User: Which surface of the phage XkdN-like protein does this minibinder cover?

Target: MAQVNISDFLAQNVSNEPVTEEVRFKRFKSPFIIKEITNDESDQLTKQATVRHIDKRTRQVVEQTDATKYAELLVVASVVQPNLNSAELQKSYGTMGKPVETLKKMLKFSELNELTQRVTDLVGVNNNLDEDVDTVKK

Starting binder: DELLYIEVEEYPLGSSGENGIFASVEIISEDALYELKYWKDDDGKYMYVIFKYEYDDDGYLVEDELVGYWESDEPESLDELVKAVLEAFALN

Predicted starting complex, target first:
Amino acid sequence: MAQVNISDFLAQNVSNEPVTEEVRFKRFKSPFIIKEITNDESDQLTKQATVRHIDKRTRQVVEQTDATKYAELLVVASVVQPNLNSAELQKSYGTMGKPVETLKKMLKFSELNELTQRVTDLVGVNNNLDEDVDTVKK
Amino acid sequence: DELLYIEVEEYPLGSSGENGIFASVEIISEDALYELKYWKDDDGKYMYVIFKYEYDDDGYLVEDELVGYWESDEPESLDELVKAVLEAFALN
């Protein structure tokens, strides 16, 4: 490219379509569909992953951001199909209001690991420090 | 059980644009934390849940319980949500 123009980066000239991907498991008639996450969505997941409780000795609220919870919420937020916030789906697994727990009861351990891997690859979390490091070294 | 304070976290309705959590309302007492969450279901209804969380002296969660659940065709006001959590607190 011989010349770079700031207009190339203006919001109206940049695509906002999220990348999606199908993930198929034999136990399900329909594939899972996952999407990439926006920065705004990630910020909301951080807020949801902030755990609050009471220190009973001091009677003060303690806040902690839980990285494990964030990672679980990221997978749930990435999944477009099935809708993990569906009340019908959540009721069928006995996990009303708990989409992460719904997903964990729906999927076998190996399936959850596969889905999680595909989500992290799609959204780019740890993308430069995981298997790509070994590949580049070749 | 003594009420220590109420904290409200607001998300802009529709900021996620999808079927995610839109807002939460929390009530904190000396014995427990109550959390209301709501979201929009596929059929356009708004789903509401209230959880009661209890922690031990070391800060570990020892119990969580669904203490409220309902659906609505339209989003409820913040005042209605706070009232619902306060009622759950009074009953538990």

Advisor: It covers the target's strands around Arg52, Ile54 and Val61, a helix carrying Gln44, and the region from Asn83 to Lys98. All structures and binding outcomes here are predictions, with no measurements behind them.

User: How does the binder variant Glu7Lys, Glu26Ser, Lys37Arg compare with the start?

Advisor: It is predicted to bind about as well. Both salt bridges to target Arg52 disappear, but Lys7 pairs with target Glu63, perhaps compensating. Arg37 keeps the hydrogen bond to target Gly97's backbone. The start remains the running best.

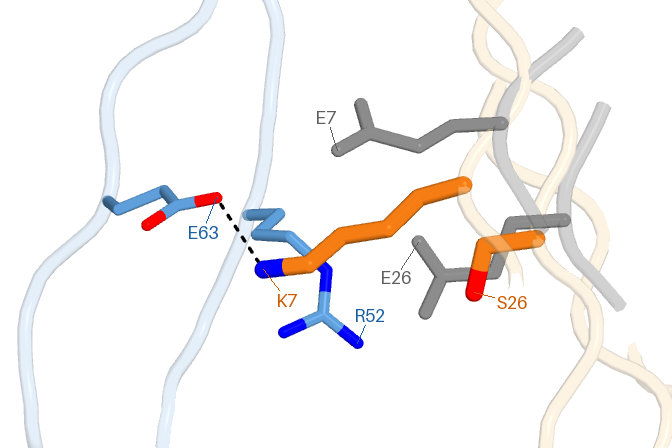
Glu7Lys and Glu26Ser near Arg52 and Glu63, with old side chains gray, new ones orange and target residues blue. Each close-up shows one of several predicted models, with close polar atoms joined by dashes; the discussion ignores those that don't recur across predictions.

User: Does Leu13Phe change the binder's stickiness?

Advisor: It is modelled as about equally sticky and is not kept. Neither side chain touches the target steadily.

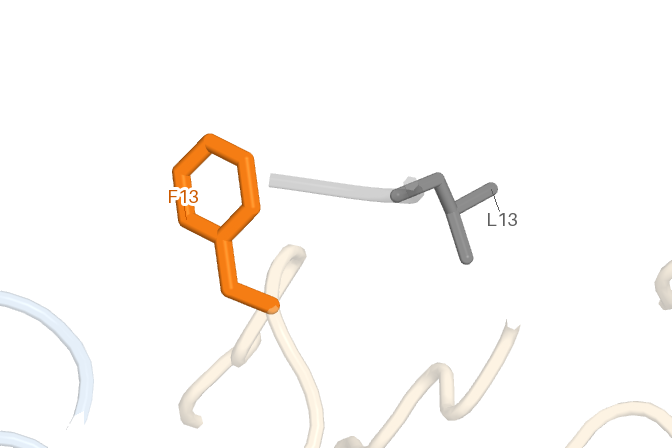
Leu13Phe, with no target residue close enough to draw.

User: What does Ser15Pro do to affinity?

Advisor: It raises predicted affinity, giving a new running best. Ser15 grazes target Gln44, whereas Pro15 brushes target Glu41, Leu45, Gln48 and Ala77. Proline may steady the binder's first helix, and packing also grows along the target's strands.

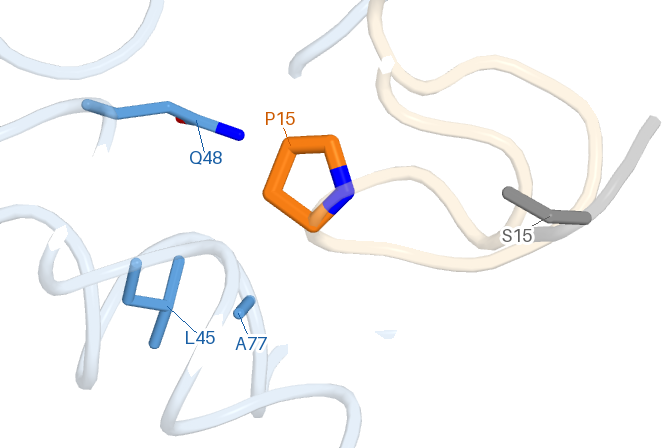
Ser15Pro near target Leu45, Gln48 and Ala77.

User: Describe how Gly17Ser binds compared with the running best.

Advisor: Computed binding is similar, so it is dropped. Neither residue at this helix position engages the target.

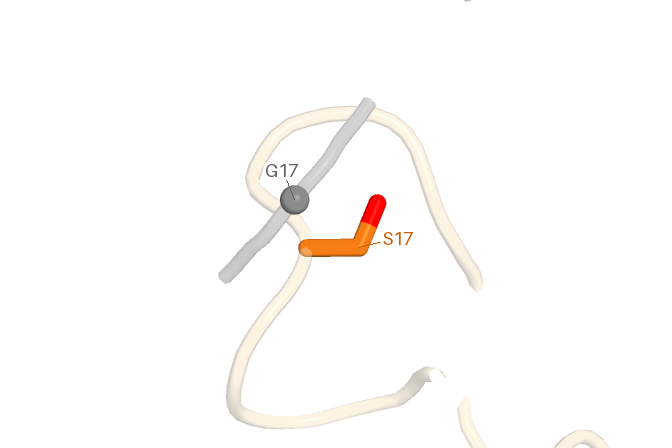
Gly17Ser, with no target residue nearby.

User: With Glu2Arg, Val85Leu and Phe89Met, is the binder more or less sticky?

Advisor: Less sticky, by prediction. Arg2 loses the salt bridge to target Arg59, a plausible cause, though the two second-helix mutations, which make no steady contact, could matter indirectly.

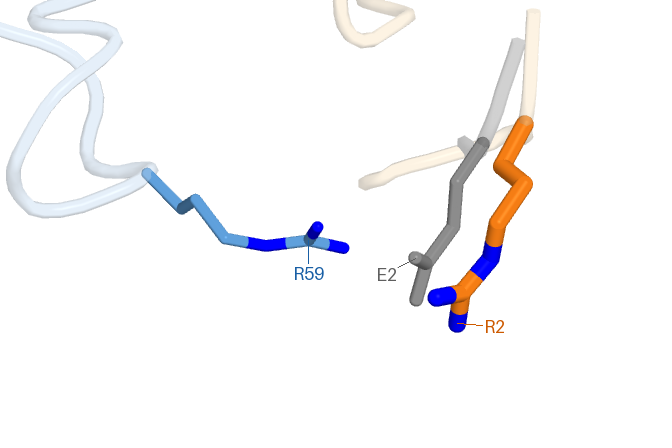
Glu2Arg near target Arg59.

User: What do Tyr5Arg, Glu7Val and Glu54Asp do to affinity?

Advisor: They raise predicted affinity greatly, and all carry forward. On the binder's first strand, Arg5 still lies against target Val61 and adds a salt bridge to target Glu63. Val7 rests on target Arg52, giving up a salt bridge but removing a negative charge near Glu63. Better charge matching may explain the gain. Position 54 makes no steady contact either way, although binder Gly59 gains a backbone hydrogen bond with target Ile54.

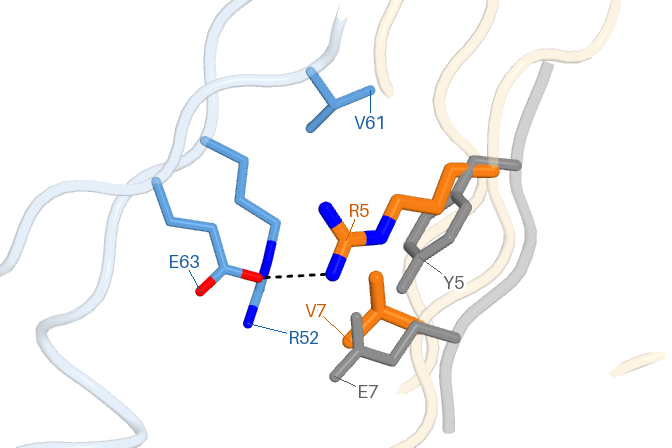
Tyr5Arg and Glu7Val near target Arg52, Val61 and Glu63.

User: How does the Tyr11Phe, Leu13Phe, Tyr69Trp variant bind?

Advisor: More tightly in the prediction, becoming the running best. In the binder's loop, Phe11 retains packing with target Gln44, Lys47 and Gln48. Position 13, by now against target Asp40 and Gln44, adds a backbone hydrogen bond to Gln44. Trp69, like tyrosine, covers target Met96. No single mutation can be credited.

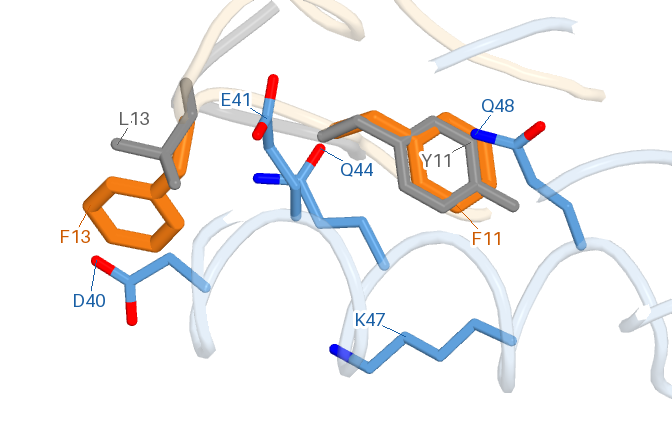
Tyr11Phe and Leu13Phe near target Asp40, Glu41, Gln44, Lys47 and Gln48.

User: Do Gly20Pro, Glu63Asn and Leu91Asn change the binder's stickiness?

Advisor: It is predicted to be far less sticky. Position 20 loses a faint contact with target Asn85, and neighbouring Ile21 leaves target Gln48. The other two positions lack steady contacts, so proline may be distorting a loop that needs glycine's flexibility.

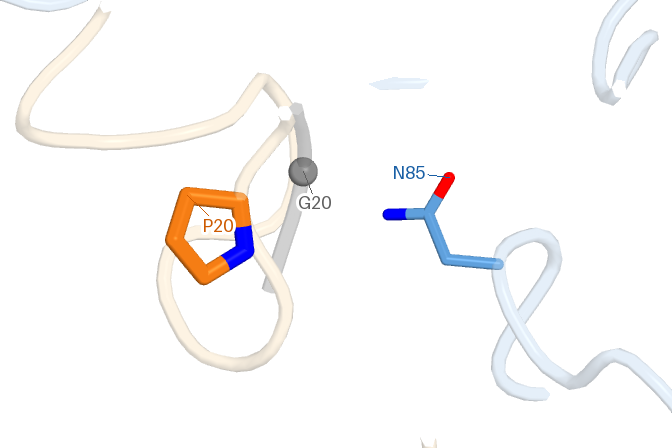
Gly20Pro near target Asn85.

User: What do Phe11Leu, Glu26Asp and Lys37Pro do to affinity?

Advisor: They lower computed affinity sharply. Leu11 hardly reaches the target helix that phenylalanine covers. Pro37 loses the bond to target Gly97 and may disrupt its own strand, since proline lacks a backbone amide hydrogen. Asp26 still pairs with target Arg52.

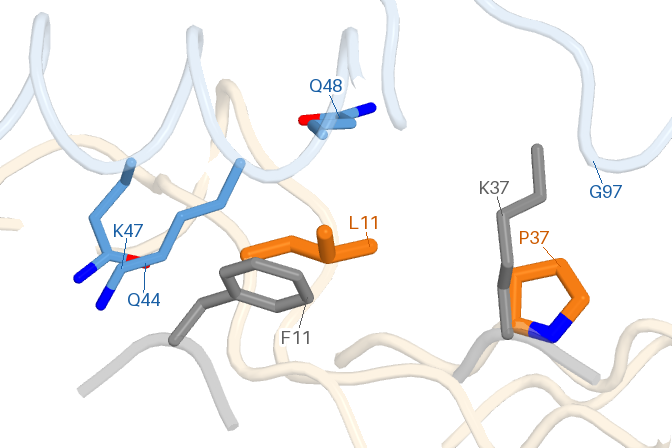
Phe11Leu and Lys37Pro near target Gln44, Lys47, Gln48 and Gly97.

User: Describe binding with Pro12Asn, Trp39Pro and Tyr55Phe.

Advisor: Predicted binding is much weaker, and the binder shifts. Pro39 loses tryptophan's contacts with target Asn85 and Gly97, while Phe55 lacks the hydroxyl that bonds to target Arg52's backbone. New hydrogen bonds from Asn12 to target Gln44 apparently cannot offset these strand mutations.

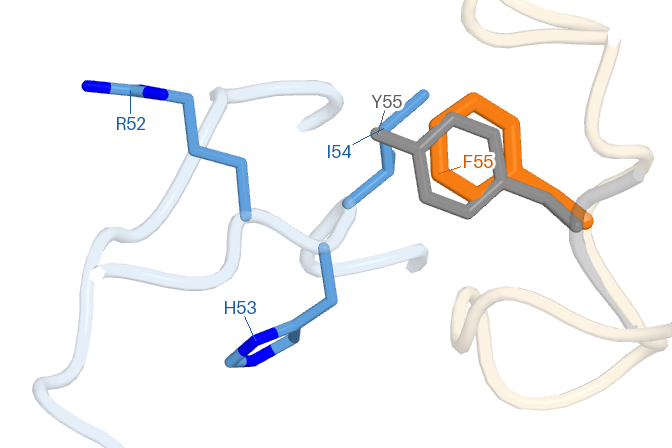
Tyr55Phe near target Arg52, His53 and Ile54.

User: With Glu2Val, Gly14Gln and Asp64Val, is the binder more or less sticky?

Advisor: Far less sticky, as modelled. Val2 and Val64 forfeit salt bridges to target Arg59 and Lys98, respectively. The binder moves, and position 14 skims target Asn85 instead of Gln44. Lost charge pairs and reduced loop flexibility could both contribute.

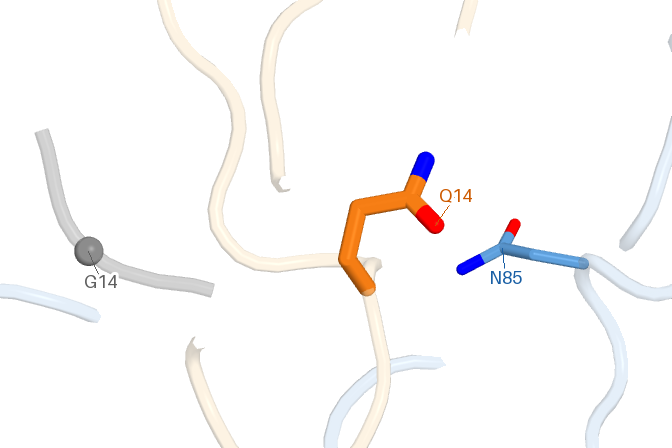
Gly14Gln near target Asn85.

User: What do Glu9Ser, Phe13Tyr and Asp41Glu do to affinity?

Advisor: They lower expected affinity. Ser9 loses a salt bridge to target Arg52, and binder Asp42 releases target Ser86, while Tyr13 and Glu41 preserve the existing contacts. The contacts do not single out a cause.

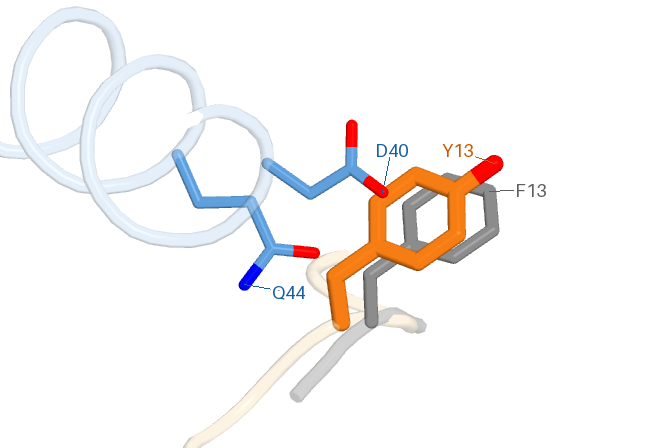
Phe13Tyr near target Asp40 and Gln44.

User: How does the Glu30Ala, Asp41Arg, Leu66Ile variant bind?

Advisor: Much more weakly, by prediction. Ala30 cannot pair with target Arg59, Arg41 loses the hydrogen bond to target Ala87's backbone, and Ile66 gives up a light touch on target Met96. Removing the two acids probably matters most.

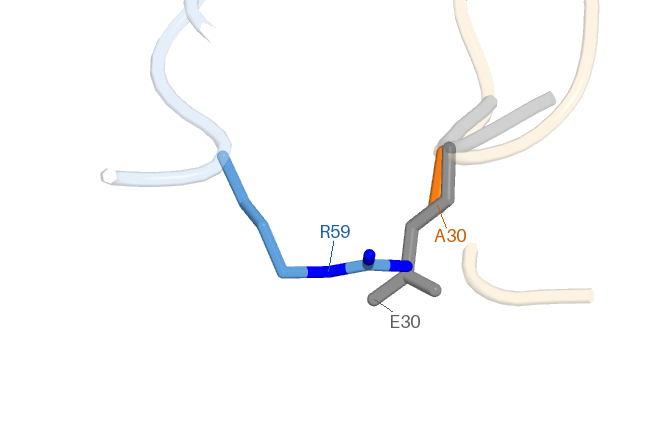
Glu30Ala near target Arg59.

User: Do Glu9Leu, Phe13Asn and Ser16Ala change stickiness?

Advisor: Predicted stickiness is about equal, so the running best stays. Leu9 trades the salt bridge with target Arg52 for packing against target Lys47. Asn13 disengages, but Ala16 settles against target Glu41, Gln44 and Leu45, possibly making up for the lost ring.

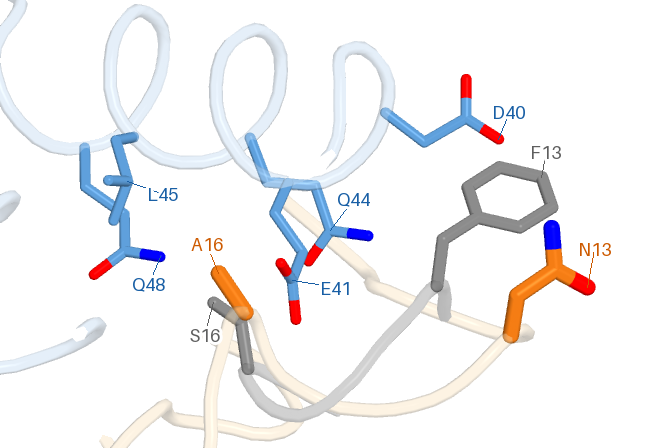
Ser16Ala and Phe13Asn near target Asp40, Glu41, Gln44, Leu45 and Gln48.

User: What does Glu9Asp do to affinity?

Advisor: Computed affinity holds steady, and Glu9 stays. The shorter acid scarcely reaches target Arg52, suggesting that this salt bridge is dispensable.

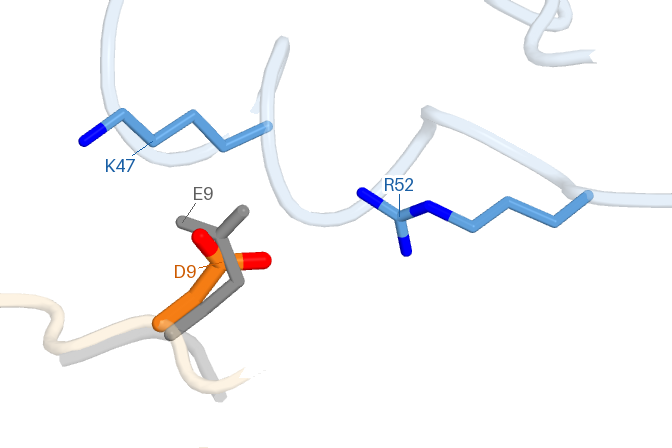
Glu9Asp near target Lys47 and Arg52.

User: How does Gly17Ser fare on the current running best?

Advisor: Predicted binding is again similar, still without steady contact at that position, so glycine stays.

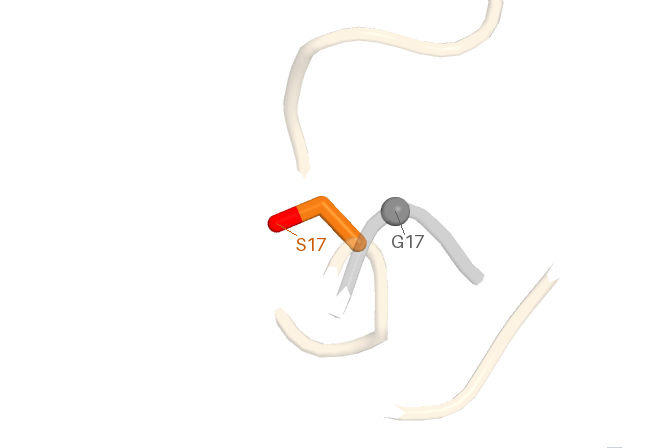
Gly17Ser, with no target residue within drawing range.

User: Does Pro12Asn alone make the binder less sticky?

Advisor: No, it is modelled as about equally sticky, and is not kept. Asn12 replaces a glancing contact with a backbone hydrogen bond to target Gln44. This points to Trp39Pro, Tyr55Phe or both as the source of the earlier loss.

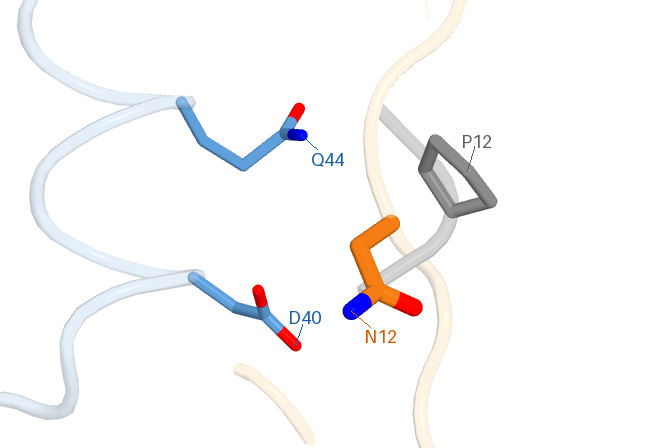
Pro12Asn near target Asp40 and Gln44.

User: What do Glu30Asp, Tyr60Trp and Tyr69Trp's replacement, Trp69Arg, do to affinity?

Advisor: Nothing meaningful in the prediction, so none is kept. Asp30 still pairs with target Arg59, Trp60 still leans on target His53, and Arg69 maintains packing with target Met96 despite the target's positive Lys91 nearby.

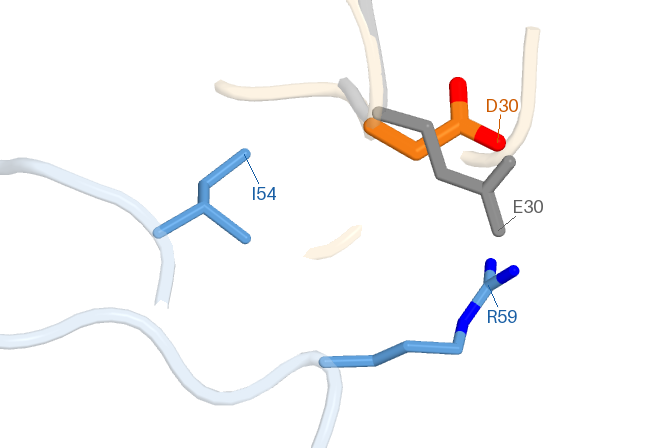
Glu30Asp near target Ile54 and Arg59.

User: Which design is best overall?

Advisor: The one carrying Tyr5Arg, Glu7Val, Tyr11Phe, Leu13Phe, Ser15Pro, Glu54Asp and Tyr69Trp, predicted to bind far better than the start.

Final binder: DELLRIVVEEFPFGPSGENGIFASVEIISEDALYELKYWKDDDGKYMYVIFKYDYDDDGYLVEDELVGWWESDEPESLDELVKAVLEAFALN

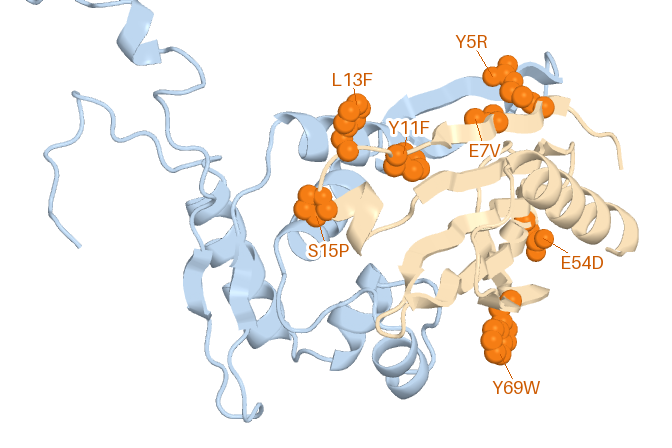
The final complex, with the target pale blue, the binder pale orange and mutated side chains as orange spheres.

User: What does this target want from a binder?

Advisor: Along the target's strands, the predictions favor binder Arg5 and Val7 together, hydrophobic Ile28, Tyr55 with its hydroxyl, and acids at positions 2 and 30 facing target Arg59. Against the target's Gln44 helix, they favor Pro15, the only gain isolated to one mutation, an aromatic ring at 11, and packing from 13 or 16. Across target Asn85 to Lys98, they favor a long basic side chain at binder position 37, Trp39, and aspartates at 41 and 64.

Binder positions 9, 12 and 17 appear tolerant. The predictions argue against proline at 20, 37 or 39, and against removing the acids facing target Arg59, Ala87 and Lys98, though these warnings are inferred from mutations made in combination.